The target is CL565_03180, a bacterial protein of the UPF0102 family. Its binding site combines a helical surface, rich in aromatic and basic side chains, with nearby strands and a short loop. The binder is an antibody Fv, numbered sequentially along each chain. All structures and outcomes here are computed, so every statement about binding is a prediction drawn from a modeled interface.

Target sequence: MRKSSYRTGLLAEAFAKWFLRAKGYRILAQRYKVRGGEIDIVASRGKVLAFVEVKARASKELAAYAITEKGKKRMTTAVKTWLMKHPEEARKVIRYDAMLIKLPFFIKHLDNAWMD

Starting design: VH: EVQLQESGPSLVKPSQTLSLTCSVTGDSITYNFWSWIRKFPGNKLEYMGYIDDDGRTRYHPSLKSRISITRDTSKNQYYLQLNSVTTEDTATYYCASFGSLVWGAGTTVTVSS VL: DIVLTQSPATLSVTPGDSVSLSCRASQSIEISLHWYQQKSHESPRLLIKYASFRASGIPSRFSGSGSGTDFTLSINSVETEDFGMYFCQQVESVLLTFGGGTKLEIK

Modelled complex:
């Protein structure tokens, strides 16, 4: 049960990276963790810098997606640290995205899934 | 259940344009990326290109000057157009989801005078 | 381009034998490799995704292993329905490439 959920999460993240690269994104970081925060994927395309949360779903229903206030705080903590280490990226348009994945057929990339 | 079905001519003359249709049933084509793959005589597979969920395309560099992949979301179909064909384009053509997780049945196209 | 080299080209076995098929990549692709089976007059069927994850409905006698450049598909106790072509496919690059295939045939 837990191994299956863990393996499904790893597979969903591998697919997310692959689909983002296929859309022309450059992957800048994967599974970025700091004290008190984390980001699943950091990706850029042109003038956009996207901080992406990957969600493996049992259904493709989009209306159920919501990030918690704790989740927002954890991501923001990691984003601040990442930007401090990568000042060359600070001029880009920052987005907080989600990728909803139900293998093998459903993949949905939500631009601006939430706002700071 | 998602299903893909290719349709189009089985014979095309050299220098003409090969046009194929992939009909997708079981889900909207806006929820994935969609590709064309061909199998040459001798069992060599070539990934030709794909169209993403935003309608953007990417093509194999060797085909870039002659290939076009398009879609019609209202018909839930996507298309292959290959210009200026030669006998070397004789192959079985497959539509498939981007990760090649689901394939159509394939359609054999012969390029001959 | 990432080149995938499959070996052997042909593998002749008796049902009940256990076999291993090799796929070698020209550069590291980490675990970004899929395995397909294609029987005569059928479209390819996904067996293994990301080197080791069996696709839905695939019998447990199929397993995959490897990472980096060397990958193996194993079939424990080959059954008569397993004969056909086997292809590896890399999914590290955005434009995918396939191996040349291994034909599994009855001895």

The first variant carries heavy-chain p.Tyr50Leu, and predicted affinity falls. This CDR-H2 tyrosine rests against target Ala22 and hydrogen-bonds to its backbone. Leucine's side chain cannot make that bond, a plausible cause, although the variant yields no reliable model. The starting design remains the running best.

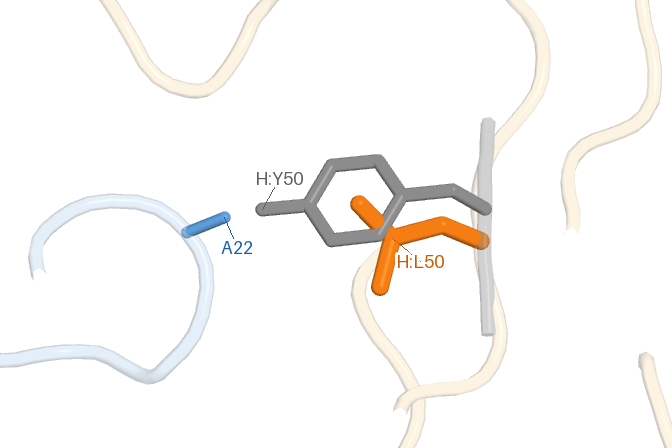
Heavy-chain p.Tyr50Leu beside target Ala22, with the old side chain gray, the new one orange and target residues blue. In every panel, a dashed line is a polar contact in that particular model; the text counts only contacts that most of the models share.

Heavy-chain p.Phe98Tyr/light-chain p.Tyr50Asp is predicted to diminish binding. The CDR-H3 phenylalanine lies against target Trp18, Phe19 and Ala22, and the CDR-L2 tyrosine covers target Leu11, Ala14 and Phe15. Both changes bring polarity to greasy surfaces, but with no dependable structure neither can be singled out.

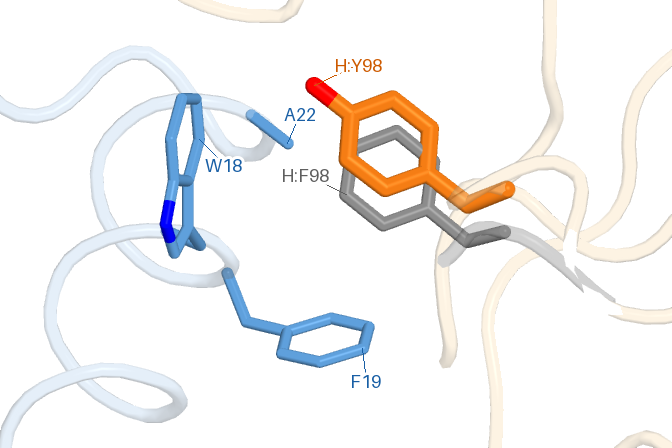
Heavy-chain p.Phe98Tyr with target Trp18, Phe19 and Ala22.

With heavy-chain p.Phe33Pro/p.Arg56Lys/light-chain p.Leu96Arg, predicted affinity falls sharply. Proline removes a CDR-H1 ring that touches target Phe19, Ala22 and Lys23, while arginine replaces a hydrophobic contact with target Trp18. Lysine keeps a positive charge at a position near target Arg45. The new placement is uncertain, but lost nonpolar contact is a likely contributor.

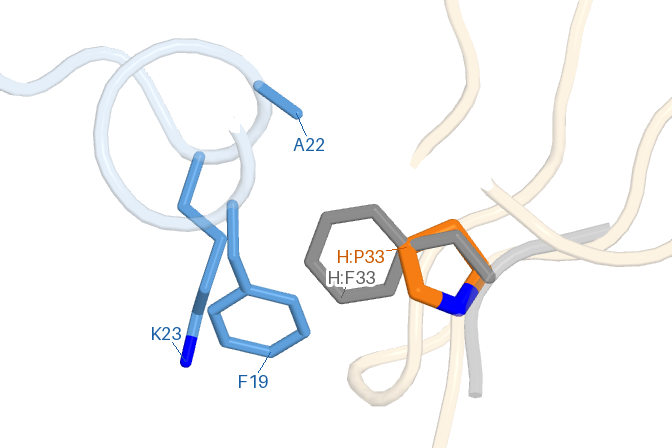
Heavy-chain p.Phe33Pro with target Phe19, Ala22 and Lys23.

Heavy-chain p.Arg56Ile/p.Gly99Leu/light-chain p.Tyr50Arg lowers predicted affinity. Isoleucine removes the like charge near target Arg45, but leucine adds considerable bulk where glycine only grazes target Trp18, and arginine replaces the ring over target Leu11, Ala14 and Phe15. Crowding or misplaced charge could be responsible; no trustworthy model settles it.

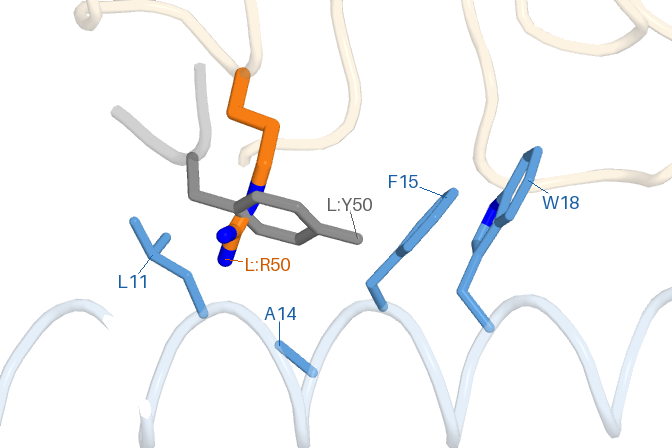
Light-chain p.Tyr50Arg with target Leu11, Ala14, Phe15 and Trp18.

On its own, heavy-chain p.Gly99Ala is predicted to boost binding. Where the CDR-H3 glycine hardly reaches target Trp18, alanine sits against both that ring and target Phe15. A single methyl group appears to fill a small hydrophobic gap. This variant becomes the running best.

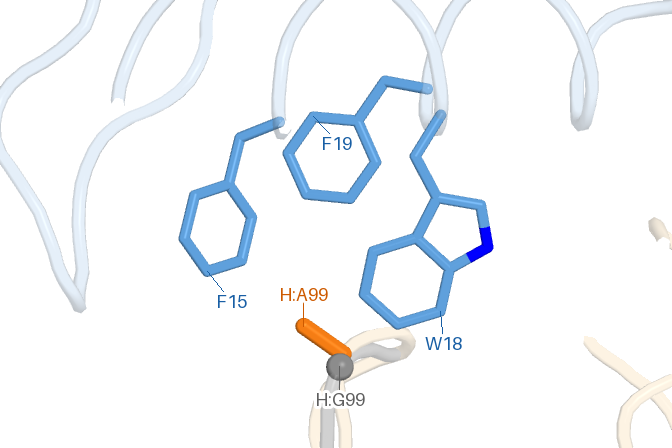
Heavy-chain p.Gly99Ala with target Phe15, Trp18 and Phe19.

Light-chain p.Val91Pro causes a steep fall in predicted affinity. The CDR-L3 valine leans on target Trp18 and hydrogen-bonds to it through the backbone. Proline restricts backbone geometry and may distort the loop at this contact, though the variant cannot be placed with confidence.

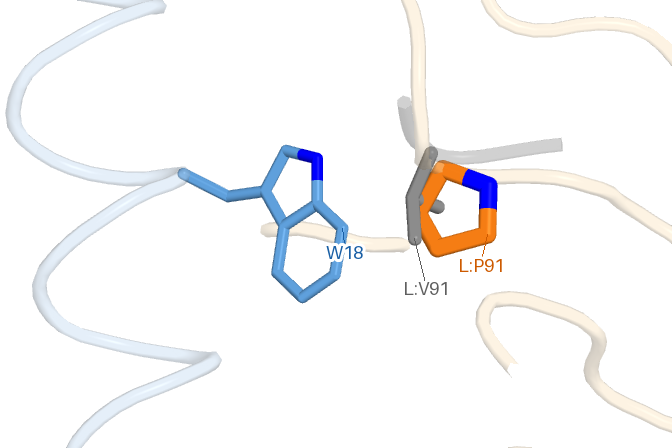
Light-chain p.Val91Pro beside target Trp18.

For heavy-chain p.Tyr31Asn/p.Asn32Ser/light-chain p.Leu96Pro, predicted affinity rises. Heavy-chain Asn31 keeps the contact with target Phe106 and the backbone pairing with target Ile107, and it hydrogen-bonds to target Lys108, which tyrosine simply lay against. Heavy-chain Ser32 preserves a bond to the backbone of target Phe105 and also nestles against that residue, while light-chain Pro96 still meets target Trp18.

Target Phe105 also gains heavy-chain Asp27 as a neighbor and loses heavy-chain Val102. Smaller polar residues may fit CDR-H1 more closely to the strand, but the credit belongs to the set, and all three changes are carried forward.

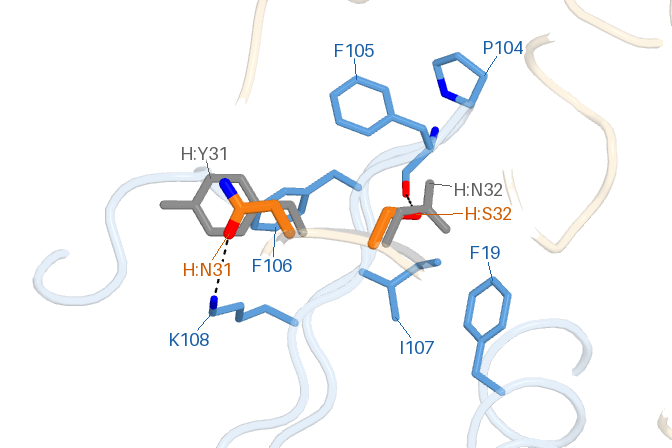
Heavy-chain p.Tyr31Asn/p.Asn32Ser with target Phe105, Phe106, Ile107 and Lys108.

Light-chain p.His34Met/p.Lys49Leu is predicted to boost binding. In CDR-L1, methionine keeps histidine's contact with target Phe15 but gives up target Trp18. In the framework, leucine reaches target Leu11 as well as Phe15, where the lysine meets only the latter. Nonpolar side chains probably suit this oily patch better than polar or charged ones. Both changes join the running best.

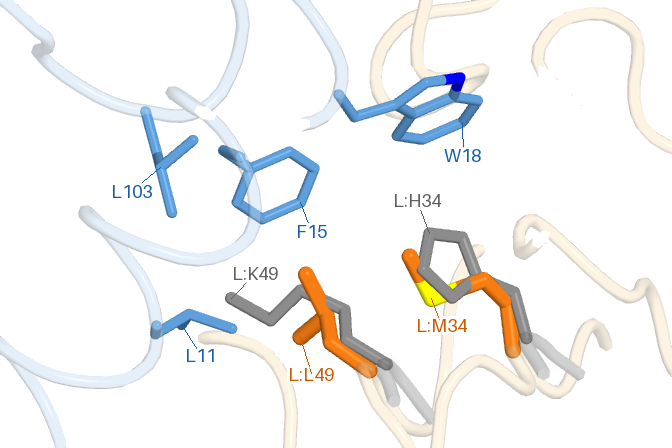
Light-chain p.His34Met/p.Lys49Leu with target Leu11, Phe15 and Trp18.

Predicted affinity falls with heavy-chain p.Gly26Ser/light-chain p.Leu49Arg/p.Pro96Ser. Heavy-chain Ser26 adds only a glancing contact with target Lys60. Light-chain Arg49 still touches target Leu11 and Phe15 but returns a charge to that patch. Light-chain Ser96 no longer holds target Trp18, and light-chain Val94 loses its backbone bond to the same residue. Either light-chain change could explain the decline.

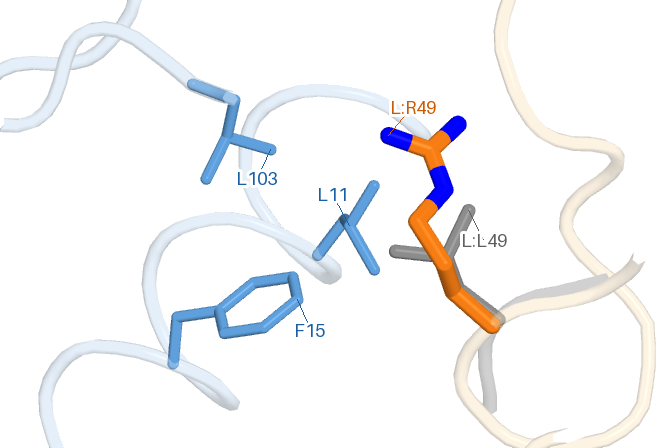
Light-chain p.Leu49Arg with target Leu11, Phe15 and Leu103.

Heavy-chain p.Thr30Ser/p.Tyr50Thr is predicted to diminish binding. Serine, like the threonine it replaces, only brushes target Lys108. Heavy-chain Thr50 loses both the contact and the hydrogen bond with target Ala22, and heavy-chain Arg58 takes up a bond to that backbone instead. Heavy-chain Phe98 shifts from target Trp18 and Ala22 toward Pro104 and Phe105. Together with the leucine variant, this suggests that tyrosine's reach and hydroxyl both matter.

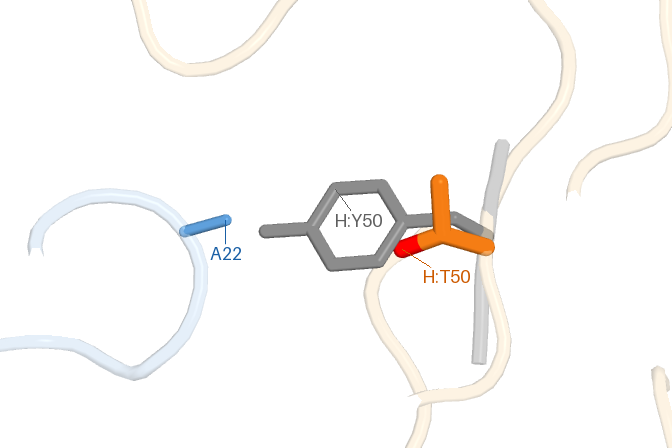
Heavy-chain p.Tyr50Thr beside target Ala22.

After heavy-chain p.Asp53Lys, predicted affinity falls a long way. The CDR-H2 aspartate forms a salt bridge with target Lys23, whereas lysine sets two positive charges side by side. The repulsion seems to unsettle CDR-H1 too: heavy-chain Asn31 lets go of target Phe106 and Ile107, and heavy-chain Val102 replaces Asp27 against target Phe105.

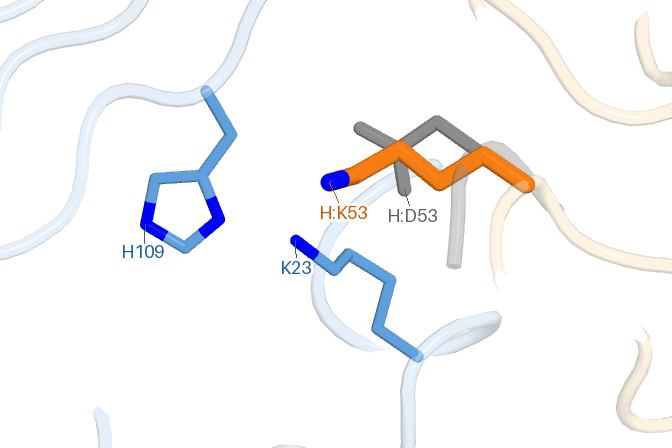
Heavy-chain p.Asp53Lys with target Lys23 and His109.

Light-chain p.Val91Lys brings predicted affinity down. Lysine still lies against target Trp18, but light-chain Met34 loses target Phe15 and heavy-chain Asn31 loses its bond to target Lys108. Heavy-chain Asp27 picks up target Lys60. A long, charged side chain probably disturbs a spot that compact valine fills comfortably.

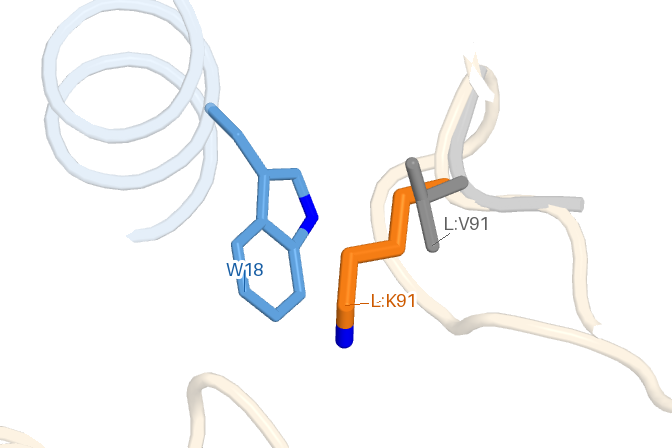
Light-chain p.Val91Lys beside target Trp18.

The variant heavy-chain p.Ala99Val/light-chain p.Val94Ile is predicted to diminish binding. In the running best, the alanine touches target Phe15, Trp18 and Phe19; valine retains only Trp18. Isoleucine keeps target Arg21 and Ala22 but loses the backbone bond to Trp18. Heavy-chain Ser97 newly meets target Phe105. Neither change is isolated, yet the result fits a gap at heavy-chain position 99 too small for valine or leucine.

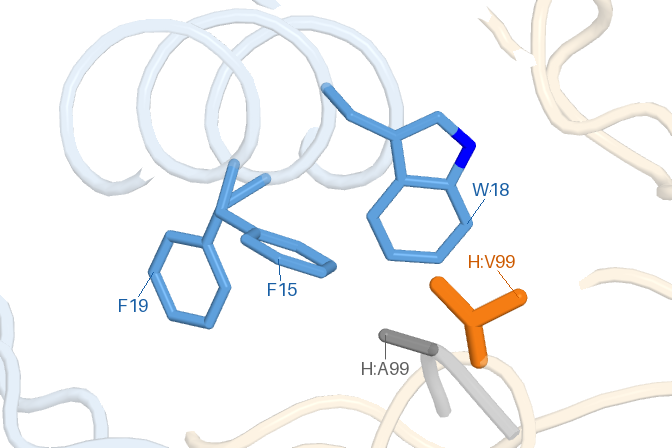
Heavy-chain p.Ala99Val with target Phe15, Trp18 and Phe19.

Heavy-chain p.Phe33Leu/p.Phe98Met leaves predicted affinity about level. Leucine covers target Trp18 and Phe19 in place of Phe19, Ala22, Lys23 and Ile107. Methionine exchanges target Trp18 and Ala22 for Phe15 and Ile107, keeping Phe19. Backbone pairing with target Ile107 passes from heavy-chain Asn31 to Ser32. The surface apparently accepts other sizable hydrophobic residues, but the running best keeps both phenylalanines.

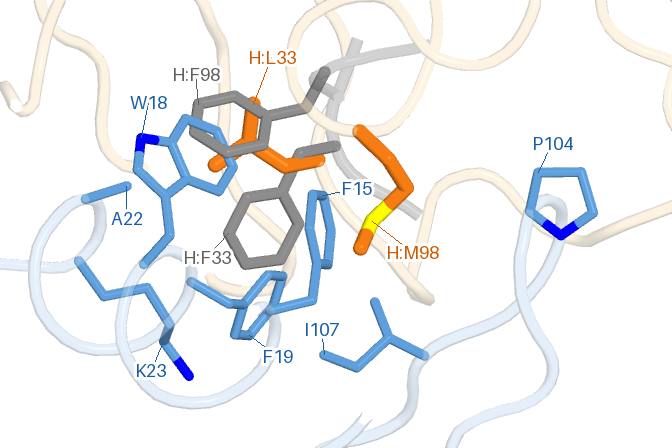
Heavy-chain p.Phe33Leu/p.Phe98Met with target Phe15, Trp18, Phe19, Ala22, Lys23 and Ile107.

With heavy-chain p.Asp52Val/light-chain p.Ser93Gln, predicted affinity rises. The CDR-H2 aspartate touches target Lys23 without forming a salt bridge; valine keeps that contact and adds target Ala22. Glutamine stays peripheral, skimming target Trp18. Heavy-chain Arg56 also settles against target Lys23, although heavy-chain Asp54 loses its salt bridge there, heavy-chain Phe33 leaves target Ala22 and heavy-chain Ala99 leaves target Phe19. Better nonpolar cover from valine may contribute, but the changes are tested only together. Both enter the running best.

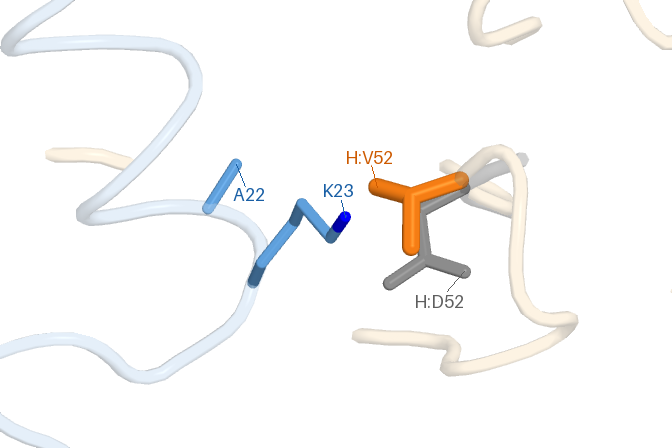
Heavy-chain p.Asp52Val with target Ala22 and Lys23.

Heavy-chain p.Phe98Pro/light-chain p.Tyr50Lys makes predicted affinity fall. Proline abandons target Trp18, Phe19 and Ala22 and touches only Ile107. Lysine retains target Leu11 and Ala14 but misses Phe15. Light-chain Val91 also slips off target Trp18, though light-chain Gln93 gains a backbone bond to it. Exposing so much of the aromatic patch is the likely cost.

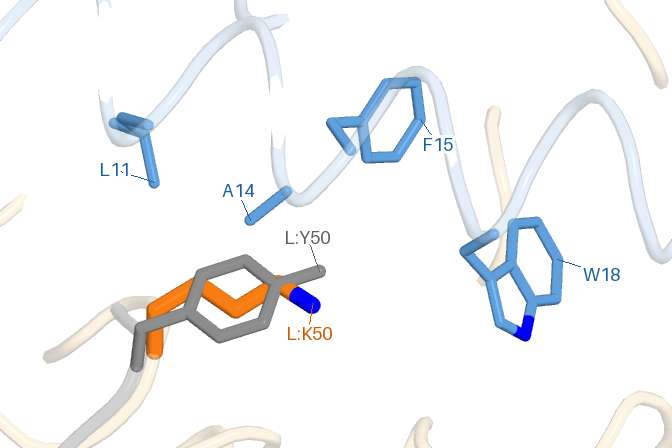
Light-chain p.Tyr50Lys with target Leu11, Ala14, Phe15 and Trp18.

Predicted affinity is essentially unchanged by heavy-chain p.Asn31Arg/light-chain p.Phe53Ile. Arginine keeps the contact with target Phe106 and the backbone pairing with Ile107, and trades a bond to target Lys108 for one to the backbone of Lys60. Heavy-chain Thr30 also loses its bond to target Lys108. Isoleucine makes only faint contact with target Arg7 and Leu11, which phenylalanine covers. These positions may be tolerant, or the effects may cancel. Neither change is kept.

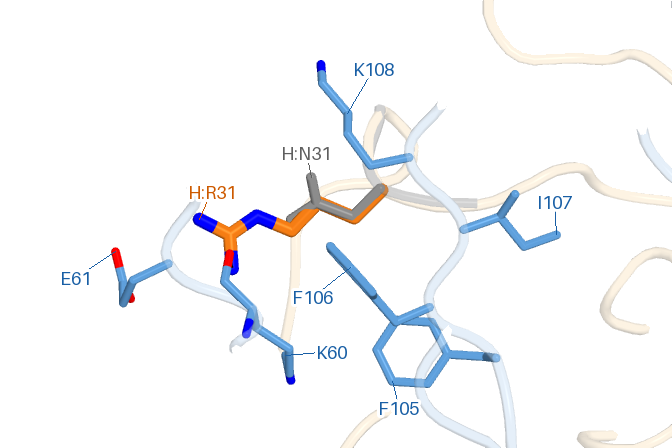
Heavy-chain p.Asn31Arg with target Lys60, Phe106, Ile107 and Lys108.

The best design overall carries heavy-chain p.Tyr31Asn/p.Asn32Ser/p.Asp52Val/p.Gly99Ala and light-chain p.His34Met/p.Lys49Leu/p.Ser93Gln/p.Leu96Pro. Its predicted affinity is far above that of the starting design, and its interface is modeled with confidence.

Final design: VH: EVQLQESGPSLVKPSQTLSLTCSVTGDSITNSFWSWIRKFPGNKLEYMGYIVDDGRTRYHPSLKSRISITRDTSKNQYYLQLNSVTTEDTATYYCASFASLVWGAGTTVTVSS VL: DIVLTQSPATLSVTPGDSVSLSCRASQSIEISLMWYQQKSHESPRLLILYASFRASGIPSRFSGSGSGTDFTLSINSVETEDFGMYFCQQVEQVLPTFGGGTKLEIK

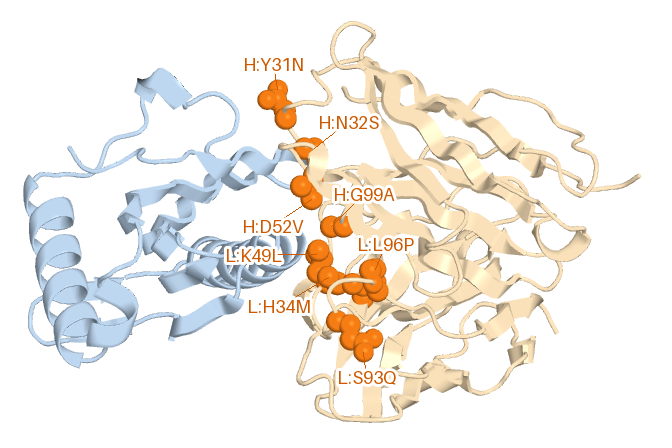
The whole final complex, with the target pale blue, the binder pale orange and side chains that differ from the start as orange spheres.

The predictions favor hydrophobic cover for the helical face formed by target Leu11, Phe15, Trp18, Phe19 and Ala22. Heavy-chain positions 33 and 98 suit large nonpolar residues, while heavy-chain position 99 suits something as small as alanine. On the light chain, the favored arrangement has Tyr50, nonpolar residues at 34 and 49, and compact Val91 and Pro96 against target Trp18.

Around target Ala22 and Lys23, the models prefer heavy-chain Tyr50 for its hydrogen bond and heavy-chain Asp53 for its salt bridge, with valine accepted at heavy-chain position 52. Along the strand from target Phe105 to Lys108, they favor CDR-H1 backbone pairing, supported by small polar residues at heavy-chain positions 31 and 32, although 31 appears to allow other choices.

Above all, the predictions argue against lysine at heavy-chain position 53, facing target Lys23, and proline at light-chain position 91. They also disfavor shortening heavy-chain Tyr50 and, mostly on evidence from combined changes, crowding heavy-chain position 99 or putting charged side chains on the hydrophobic face.